How does an antibody grip a surface where bulky aromatic rings and greasy side chains sit among acidic ones, many of them on loops? Nonpolar groups gain from being covered, while charges need either water or a partner. That is the problem posed by our target, a DUF3253 domain-containing protein from Chloroflexota.

Here is the target sequence: MPKPRKIRISDEAVFETILQLCAASWPDETVRPEDIAMTLYEPEWQALTKRIRLAVKQLAEAGHVQILRKGKPVSPDDFKGVYRVQLSDSFWHDTSDELITPAE

And here is the starting binder, an antibody Fv: VH: QITLKESGPTLVKPTQTLTLTCTFSGFSLSTGGVVVSWIRQPPGKALEWLASISWYGIAIYNPSLKSRLTVTKDTSKNQVVLTMTNMDPVDTATYYCARMVLGYFLYWGQGTLVTVSS VL: DIQMTQSPSSLSTSVGDRVTITCRASQDISNDLAWYQQKPGKAPKLLIYDATNLQSGVASRFSGSGSGTDFTFTISSLQPEDVATYFCQQAARALPTFGQGTKLEIK

The two are predicted to dock like this:
Amino acid sequence: MPKPRKIRISDEAVFETILQLCAASWPDETVRPEDIAMTLYEPEWQALTKRIRLAVKQLAEAGHVQILRKGKPVSPDDFKGVYRVQLSDSFWHDTSDELITPAE
Amino acid sequence: QITLKESGPTLVKPTQTLTLTCTFSGFSLSTGGVVVSWIRQPPGKALEWLASISWYGIAIYNPSLKSRLTVTKDTSKNQVVLTMTNMDPVDTATYYCARMVLGYFLYWGQGTLVTVSS
Amino acid sequence: DIQMTQSPSSLSTSVGDRVTITCRASQDISNDLAWYQQKPGKAPKLLIYDATNLQSGVASRFSGSGSGTDFTFTISSLQPEDVATYFCQQAARALPTFGQGTKLEIK
């Protein structure tokens, strides 16, 4: 049976937390998945590791963040082991195509 | 039609806090992909990007000014508010709000000159 | 940070002349470059995006070329209404940066 939802971490909260931490640390530092997890739910943060990895992958595919291993950008399709997250250099490039509209 | 307009004080004393409001129409900040930015231009000098705020409500700041800047939104009023602390005469500039599209600034307000002097 | 260096800083030429302005990026920015026109007392107007693409409603005498680090903006035949300052801007990084501008005047 589905449990009533009263206090749960939504997917939106995970995405927002990743983006907030990356924006706050930009450009000087990168964000660990552990830091994201502890910000979202300190008591049981280890349970969020897989969910955060999926959210990081999705944000990287959308061009909002980049995934770093040993300080180097890696593909969101194949990253394993220790990684860090940083605001993407292309953060602004995945927005609307309004540049093609006629001038007013 | 997309428009933006800056409003706020035109004269500020050193050490005071500047608050500017960008009021826009023809789009909503709640629409996915929408970004509103603040950019300034000291008289006779280059444009300098200050900050952007996305439809997520995530603000990203120029690292050289980050400790002095706060950008917030009020989506129901179509407004974005810039706060800049500890103003100095070197901060005298025309301040623009603009809509950023794919990293470029397509729609601009008319700008407001803010003079910082005793 | 990516520094954008324009050349020349100012230019005075005659109506009908070909105008060329250059912009150099301190790092490879691919084609992520825009050109803006700014008339006195006015906000900048986007003319060229992605180095070569003419924004809708912009006169065809304006053009852009280049990629990587070296970019050129051209006015094929200068008109009186083209008196303005012209800026480049890179969009290759999350920190947008602008060239210092080229002031264009008519002799």

Every structure and binding outcome here comes from computation, and nothing is measured. Binder residues carry HC or LC, for heavy or light chain, and unmarked residues belong to the target. Numbering runs sequentially along each chain, not by an antibody scheme.

At the start, HC Val35, Ser52, Ile60 and Met100 gather around the target's Trp92, while HC Ile60, HC Pro63, LC Ala94 and LC Leu95 meet Trp26. Each round edits the incumbent, the best design so far.

Round one combines HC M100W, HC G103V and LC R93Y, and the result is a poorer predicted binder. Beforehand, in CDR-H3, HC Met100 rests against Trp92 and HC Gly103 grazes it, while LC Arg93 in CDR-L3 forms a salt bridge with Asp89. Afterward, the antibody cannot be placed reliably. Crowding or the loss of the charge pair could be responsible.

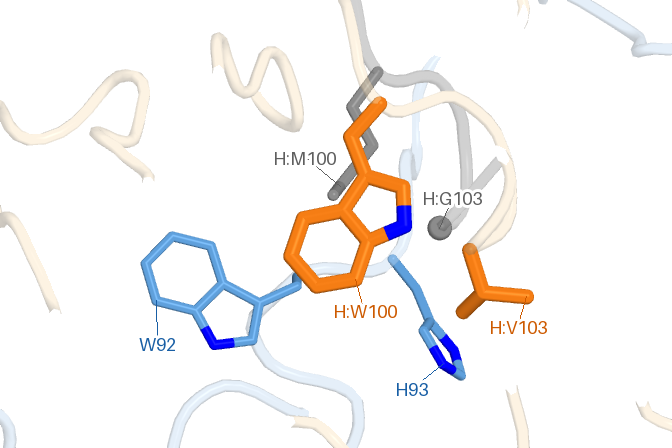
HC M100W and G103V beside target Trp92 and His93, with old side chains in gray, new ones in orange and target residues in blue. Here and below, any dashes link polar atoms that lie close in one sampled model; a bond that most other predictions lack is treated as absent in the text.

Round two tries HC G33N, Y56K and L102K, and computed binding goes up. In CDR-H1, HC Asn33 lies against Thr95 and Ser96, where glycine only brushed Thr95. HC Lys102 trades leucine's contacts with His93 and Ser96 for a backbone hydrogen bond to Thr95. In CDR-H2, HC Lys56 gives up tyrosine's contact with Leu19, and elsewhere LC Asp32 leaves His93. Polar partners plausibly suit this polar loop, though no single edit can take the credit. All three carry forward in the new incumbent.

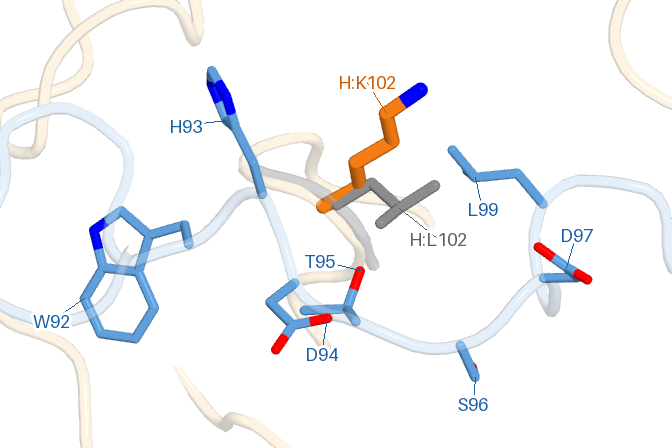
HC L102K with the target stretch from Trp92 to Asp97, plus Leu99.

Round three makes just HC M100E, and the modelled interaction gets weaker. Methionine leans on Trp92, whereas glutamate hardly reaches it. HC Ile60 also loses Leu87 and Phe91, and HC Arg99 loses its salt bridge to Glu98, although some contacts form elsewhere. A carboxylate is probably a poor substitute for a flexible nonpolar chain beside an indole ring.

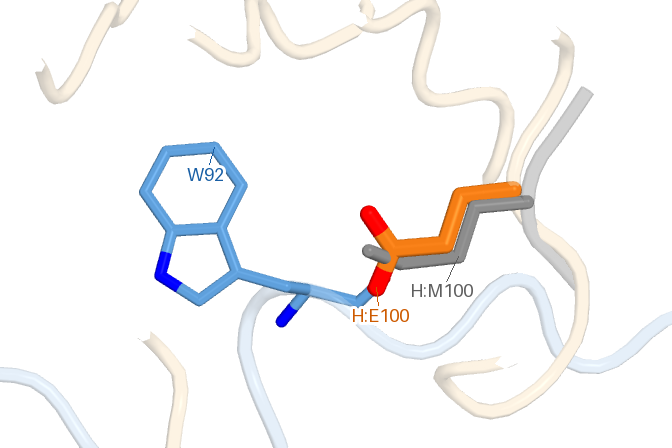
HC M100E next to target Trp92.

In round four, HC N33G, K56Y and K102I give a design predicted to bind worse. The restored HC Tyr56 reaches Leu19 and His64, and HC Ile102 finds Ile100. But the backbone hydrogen bond to Thr95 goes, as does the asparagine's hold on Thr95 and Ser96. The added nonpolar contact apparently fails to repay those losses.

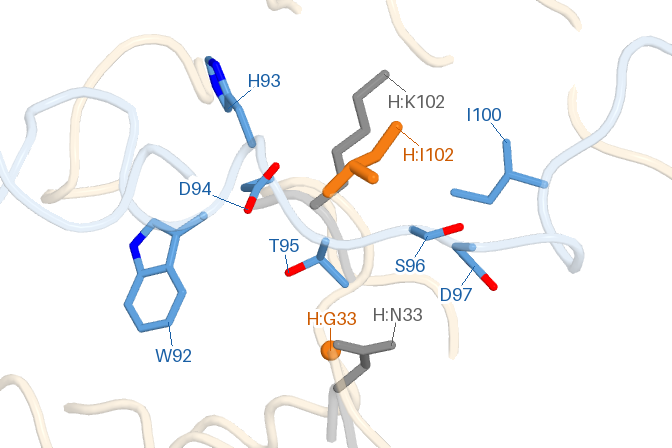
HC K102I and N33G with target Trp92 through Asp97, and Ile100.

Round five brings HC N33G, HC K102N and LC A92L, and computed binding goes down. Both HC positions now only skim the loop around Thr95, and LC Leu92 stays as marginal to Asp89 and His93 as alanine was. Among other rearrangements, HC Met100 comes off Trp92. Again a looser hold near Thr95 accompanies a setback, though the edits cannot be separated.

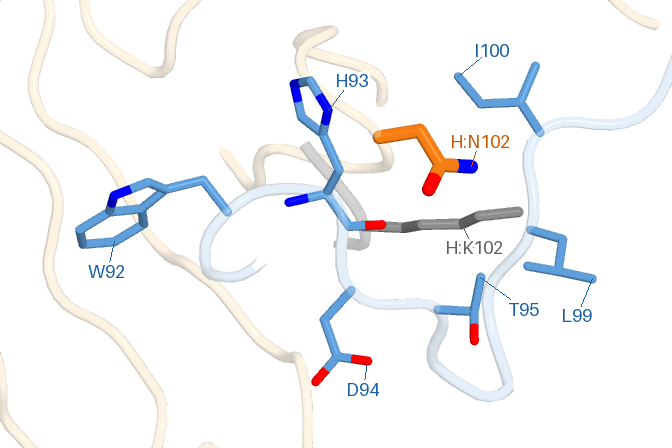
HC K102N with target Trp92 through Thr95, Leu99 and Ile100.

Round six introduces LC S56Y, R93F and A94W, making a far poorer predicted binder. In the incumbent, LC Ser56 in CDR-L2 touches Pro102, LC Arg93 pairs with Asp89, and LC Ala94 sits against Trp26 while its backbone hydrogen-bonds to Asp89 and Trp92. The variant has no trustworthy binding geometry. One reading is that CDR-L3 lies too close to the target to accept large rings.

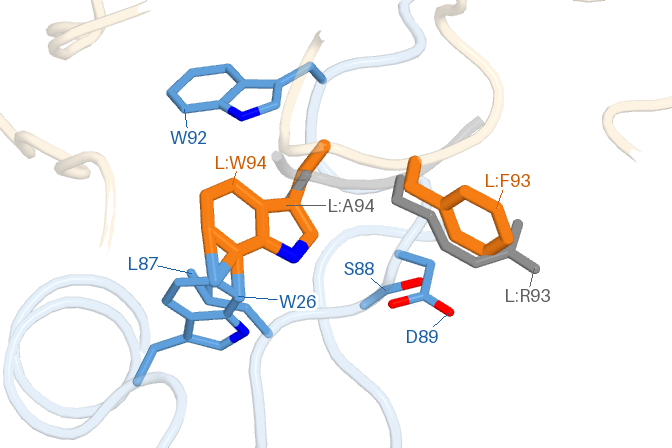
LC A94W and R93F among target Trp26, Leu87, Ser88, Asp89 and Trp92.

With HC S52D, M100W and Y104H in round seven, the modelled interaction gets much weaker. HC Ser52 and Met100 had flanked Trp92, and HC Tyr104 had met Leu99. No dependable complex emerges, so we can only suspect that added charge and bulk disturb the space around Trp92.

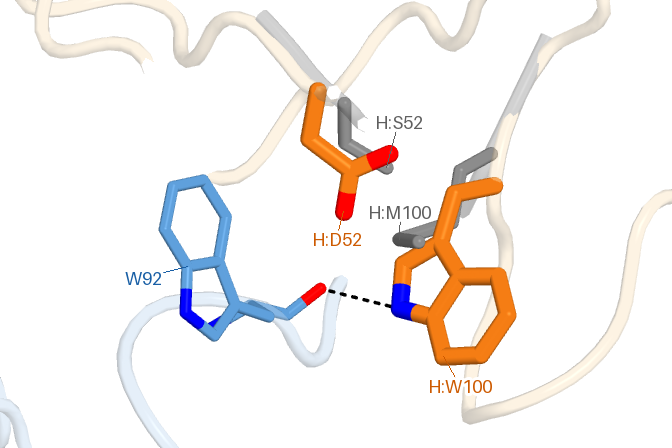
HC M100W and S52D around target Trp92.

Round eight, with HC K102N, LC D32E and LC A92L, is computed to be unfavorable. HC Asn102 hydrogen-bonds to the backbone of Asp94, replacing the bond to Thr95, and both LC positions lose their faint contacts around His93. HC Arg99 gains a salt bridge to Asp94, but HC Pro63 and Lys66 release Trp26. Those framework losses may outweigh the new polar bonds.

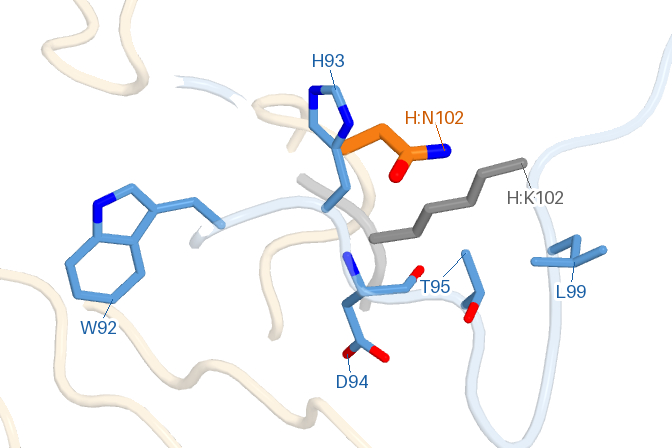
HC K102N near target Trp92, His93, Asp94, Thr95 and Leu99.

Round nine tests HC S52P, HC Y107G and LC Y49D, and computed binding falls. The proline keeps little of serine's contact with Trp92, and the glycine loses a glancing touch on Glu98. In the framework, LC Tyr49 had covered Leu99 and Ile100, which aspartate does not. The antibody shifts and the salt bridge to Glu98 breaks. An acid seems ill suited to that greasy pair, but it is only one suspect.

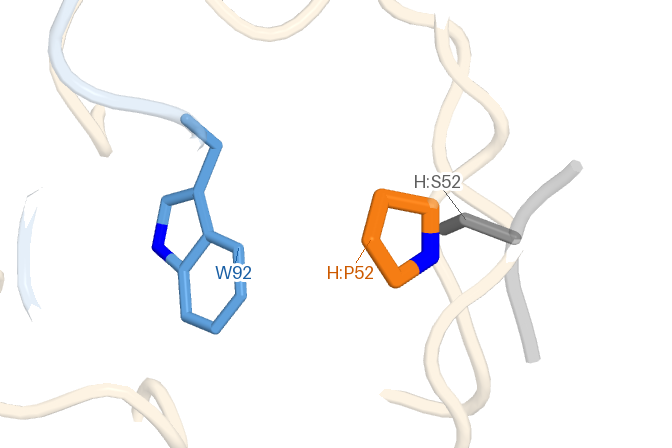
HC S52P beside target Trp92.

Round ten makes LC Y49F alone, and predicted binding is about the same. The ring's contacts move from Leu99 and Ile100 to Ile100, Thr101 and Pro102, while LC Ser56 loses Pro102. The hydroxyl therefore looks dispensable when the ring remains. The incumbent stays, with its tyrosine.

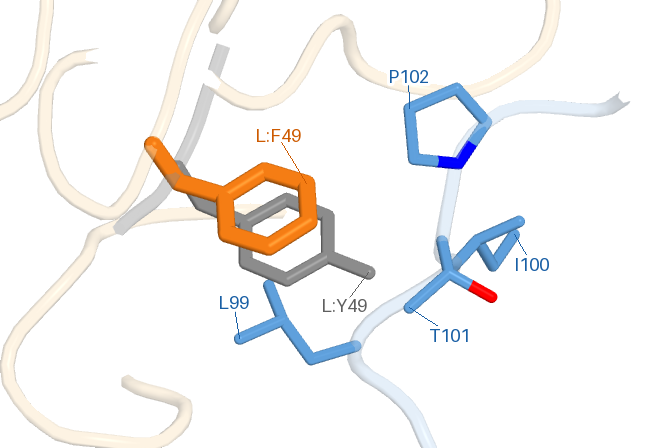
LC Y49F alongside target Leu99, Ile100, Thr101 and Pro102.

Round eleven joins HC Y61L, HC L106Y and LC R93E, and the design is predicted to bind worse. HC position 61 scarcely meets Trp26 either way. In CDR-H3, HC Tyr106 loses leucine's contacts with Glu98 and Leu99. LC Glu93 puts a negative charge close to Asp89, where there had been a salt bridge, and the antibody moves. Repulsion is a likely contributor.

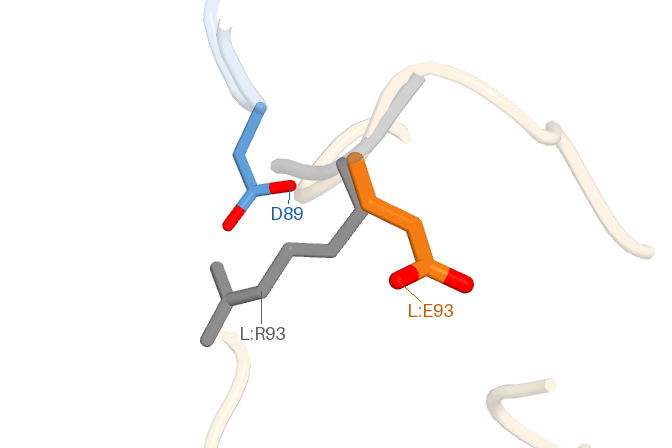
LC R93E with target Asp89.

In round twelve, HC G57H, I58S and L106K send computed binding sharply down. In the incumbent's CDR-H2, HC Gly57 just reaches Gln20 and HC Ile58 lies against helical Leu19 and Gln20, while HC Leu106 meets Glu98 and Leu99. The edited antibody finds no reliable placement. Removing nonpolar support from two parts of the site could explain that.

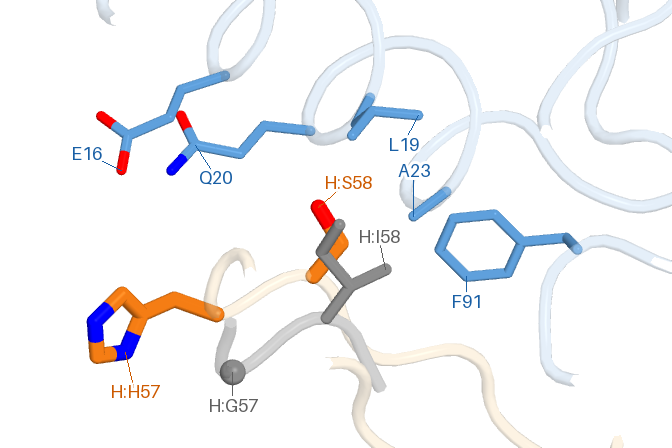
HC I58S and G57H with target Glu16, Leu19, Gln20, Ala23 and Phe91.

Round thirteen uses HC V35L, HC Y104V and LC Q55Y, and yields a poorer predicted binder. HC Leu35 still meets Trp92, HC Val104 still meets Leu99, and LC Tyr55 in CDR-L2 engages Leu99 more fully than glutamine did. LC Ala94 loses its backbone bond with Asp89, but other contacts appear. The contacts do not clearly explain this result.

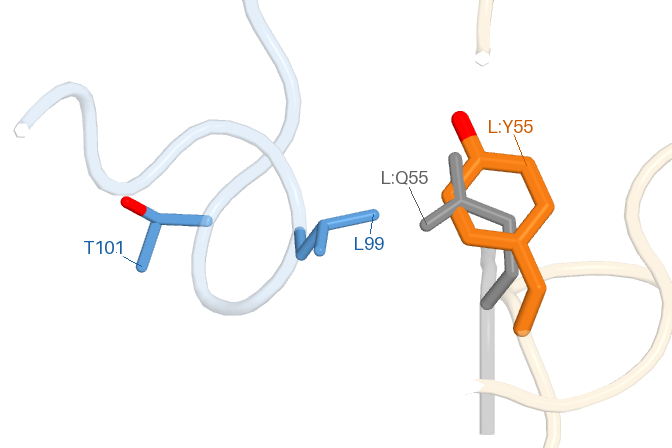
LC Q55Y near target Leu99 and Thr101.

Round fourteen makes the single edit HC G103L, and the modelled interaction gets much stronger. Glycine offered Trp92 almost nothing, whereas leucine settles against both Trp92 and His93. HC Ser54 picks up Phe91, HC Ile60 trades Leu87 and Phe91 for Ala23, HC Arg99 pairs with Asp94, and LC Ser56 leaves Pro102. Similar rearrangements occur in losing designs, so the likeliest cause is leucine filling a gap beside the rings. Valine here in round one came with two other edits and was never tested alone. This edit joins the incumbent.

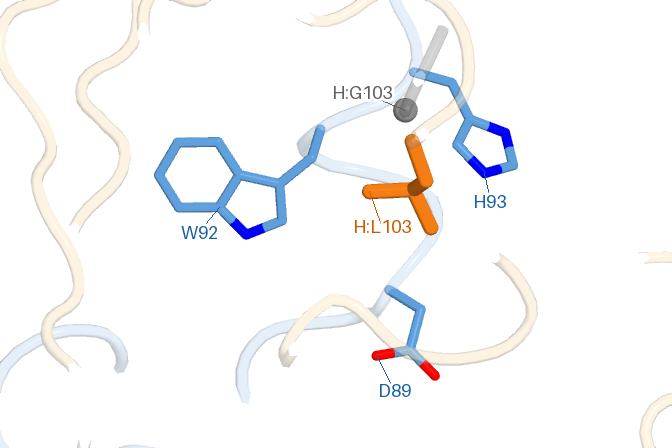
HC G103L with target Asp89, Trp92 and His93.

Round fifteen tries LC L95Y, and the design is predicted to bind far worse. Tyrosine touches Trp26, as leucine does, but HC Leu103 and LC Ala94 no longer nestle against Trp92. The larger ring in CDR-L3 seems to keep its own contact at its neighbors' expense, and the incumbent stands.

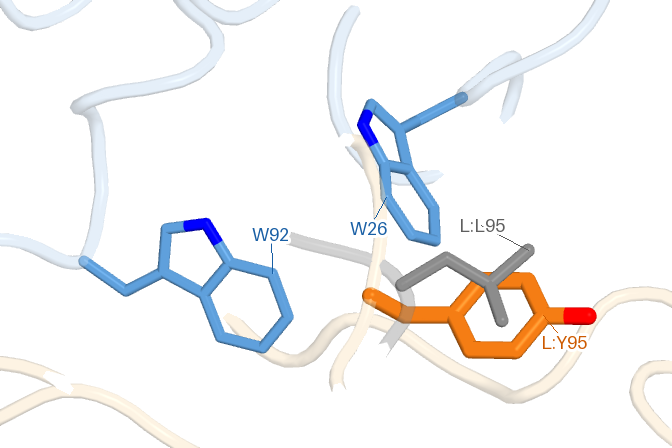
LC L95Y with target Trp26 and Trp92.

The best design overall is thus the one from round fourteen, carrying HC G33N, Y56K, L102K and G103L with an unchanged LC. It is a far better predicted binder than the start, although confidence in its modelled interface is only moderate.

Here is its sequence: VH: QITLKESGPTLVKPTQTLTLTCTFSGFSLSTGNVVVSWIRQPPGKALEWLASISWKGIAIYNPSLKSRLTVTKDTSKNQVVLTMTNMDPVDTATYYCARMVKLYFLYWGQGTLVTVSS VL: DIQMTQSPSSLSTSVGDRVTITCRASQDISNDLAWYQQKPGKAPKLLIYDATNLQSGVASRFSGSGSGTDFTFTISSLQPEDVATYFCQQAARALPTFGQGTKLEIK

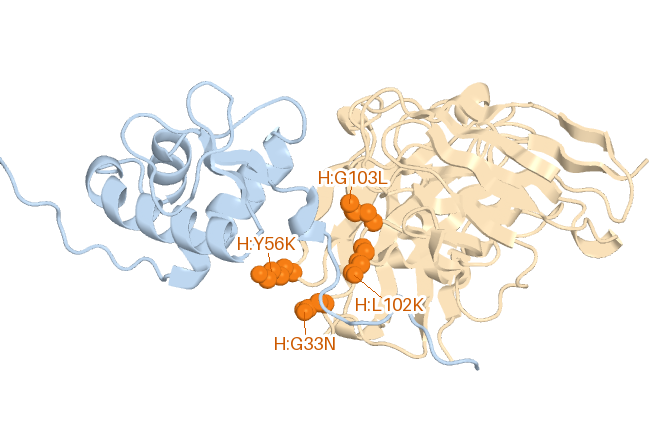
The whole final complex, with the target in pale blue, the binder in pale orange and the side chains that differ from the start as orange spheres.

So what does this target want? Above all, the predictions favor a snug, uncharged enclosure for Trp92: aliphatic side chains at HC 35, 60 and 103, methionine at HC 100, and small residues at HC 52, HC 54 and LC 94. Trp26 is a second anchor, met by LC Leu95 and HC Trp49, Ile60 and Pro63, with HC Lys66 bonding to its backbone.

Around those anchors, they favor nonpolar cover for Leu19 from HC Ile58, and for Leu99 from HC Val101 and Leu106, with either tyrosine or phenylalanine at LC 49. Arginines at LC 93 and HC 99 face Asp89 and Asp94, and HC Asn33 hydrogen-bonds to Thr95. That asparagine and the new lysines are supported only as a group.

The clearest things to avoid are an acid at HC 100 and tyrosine at LC 95, each computed to be unfavorable alone. Combined edits also caution against an acid facing Asp89, and against large rings where the fit around Trp92 is already close.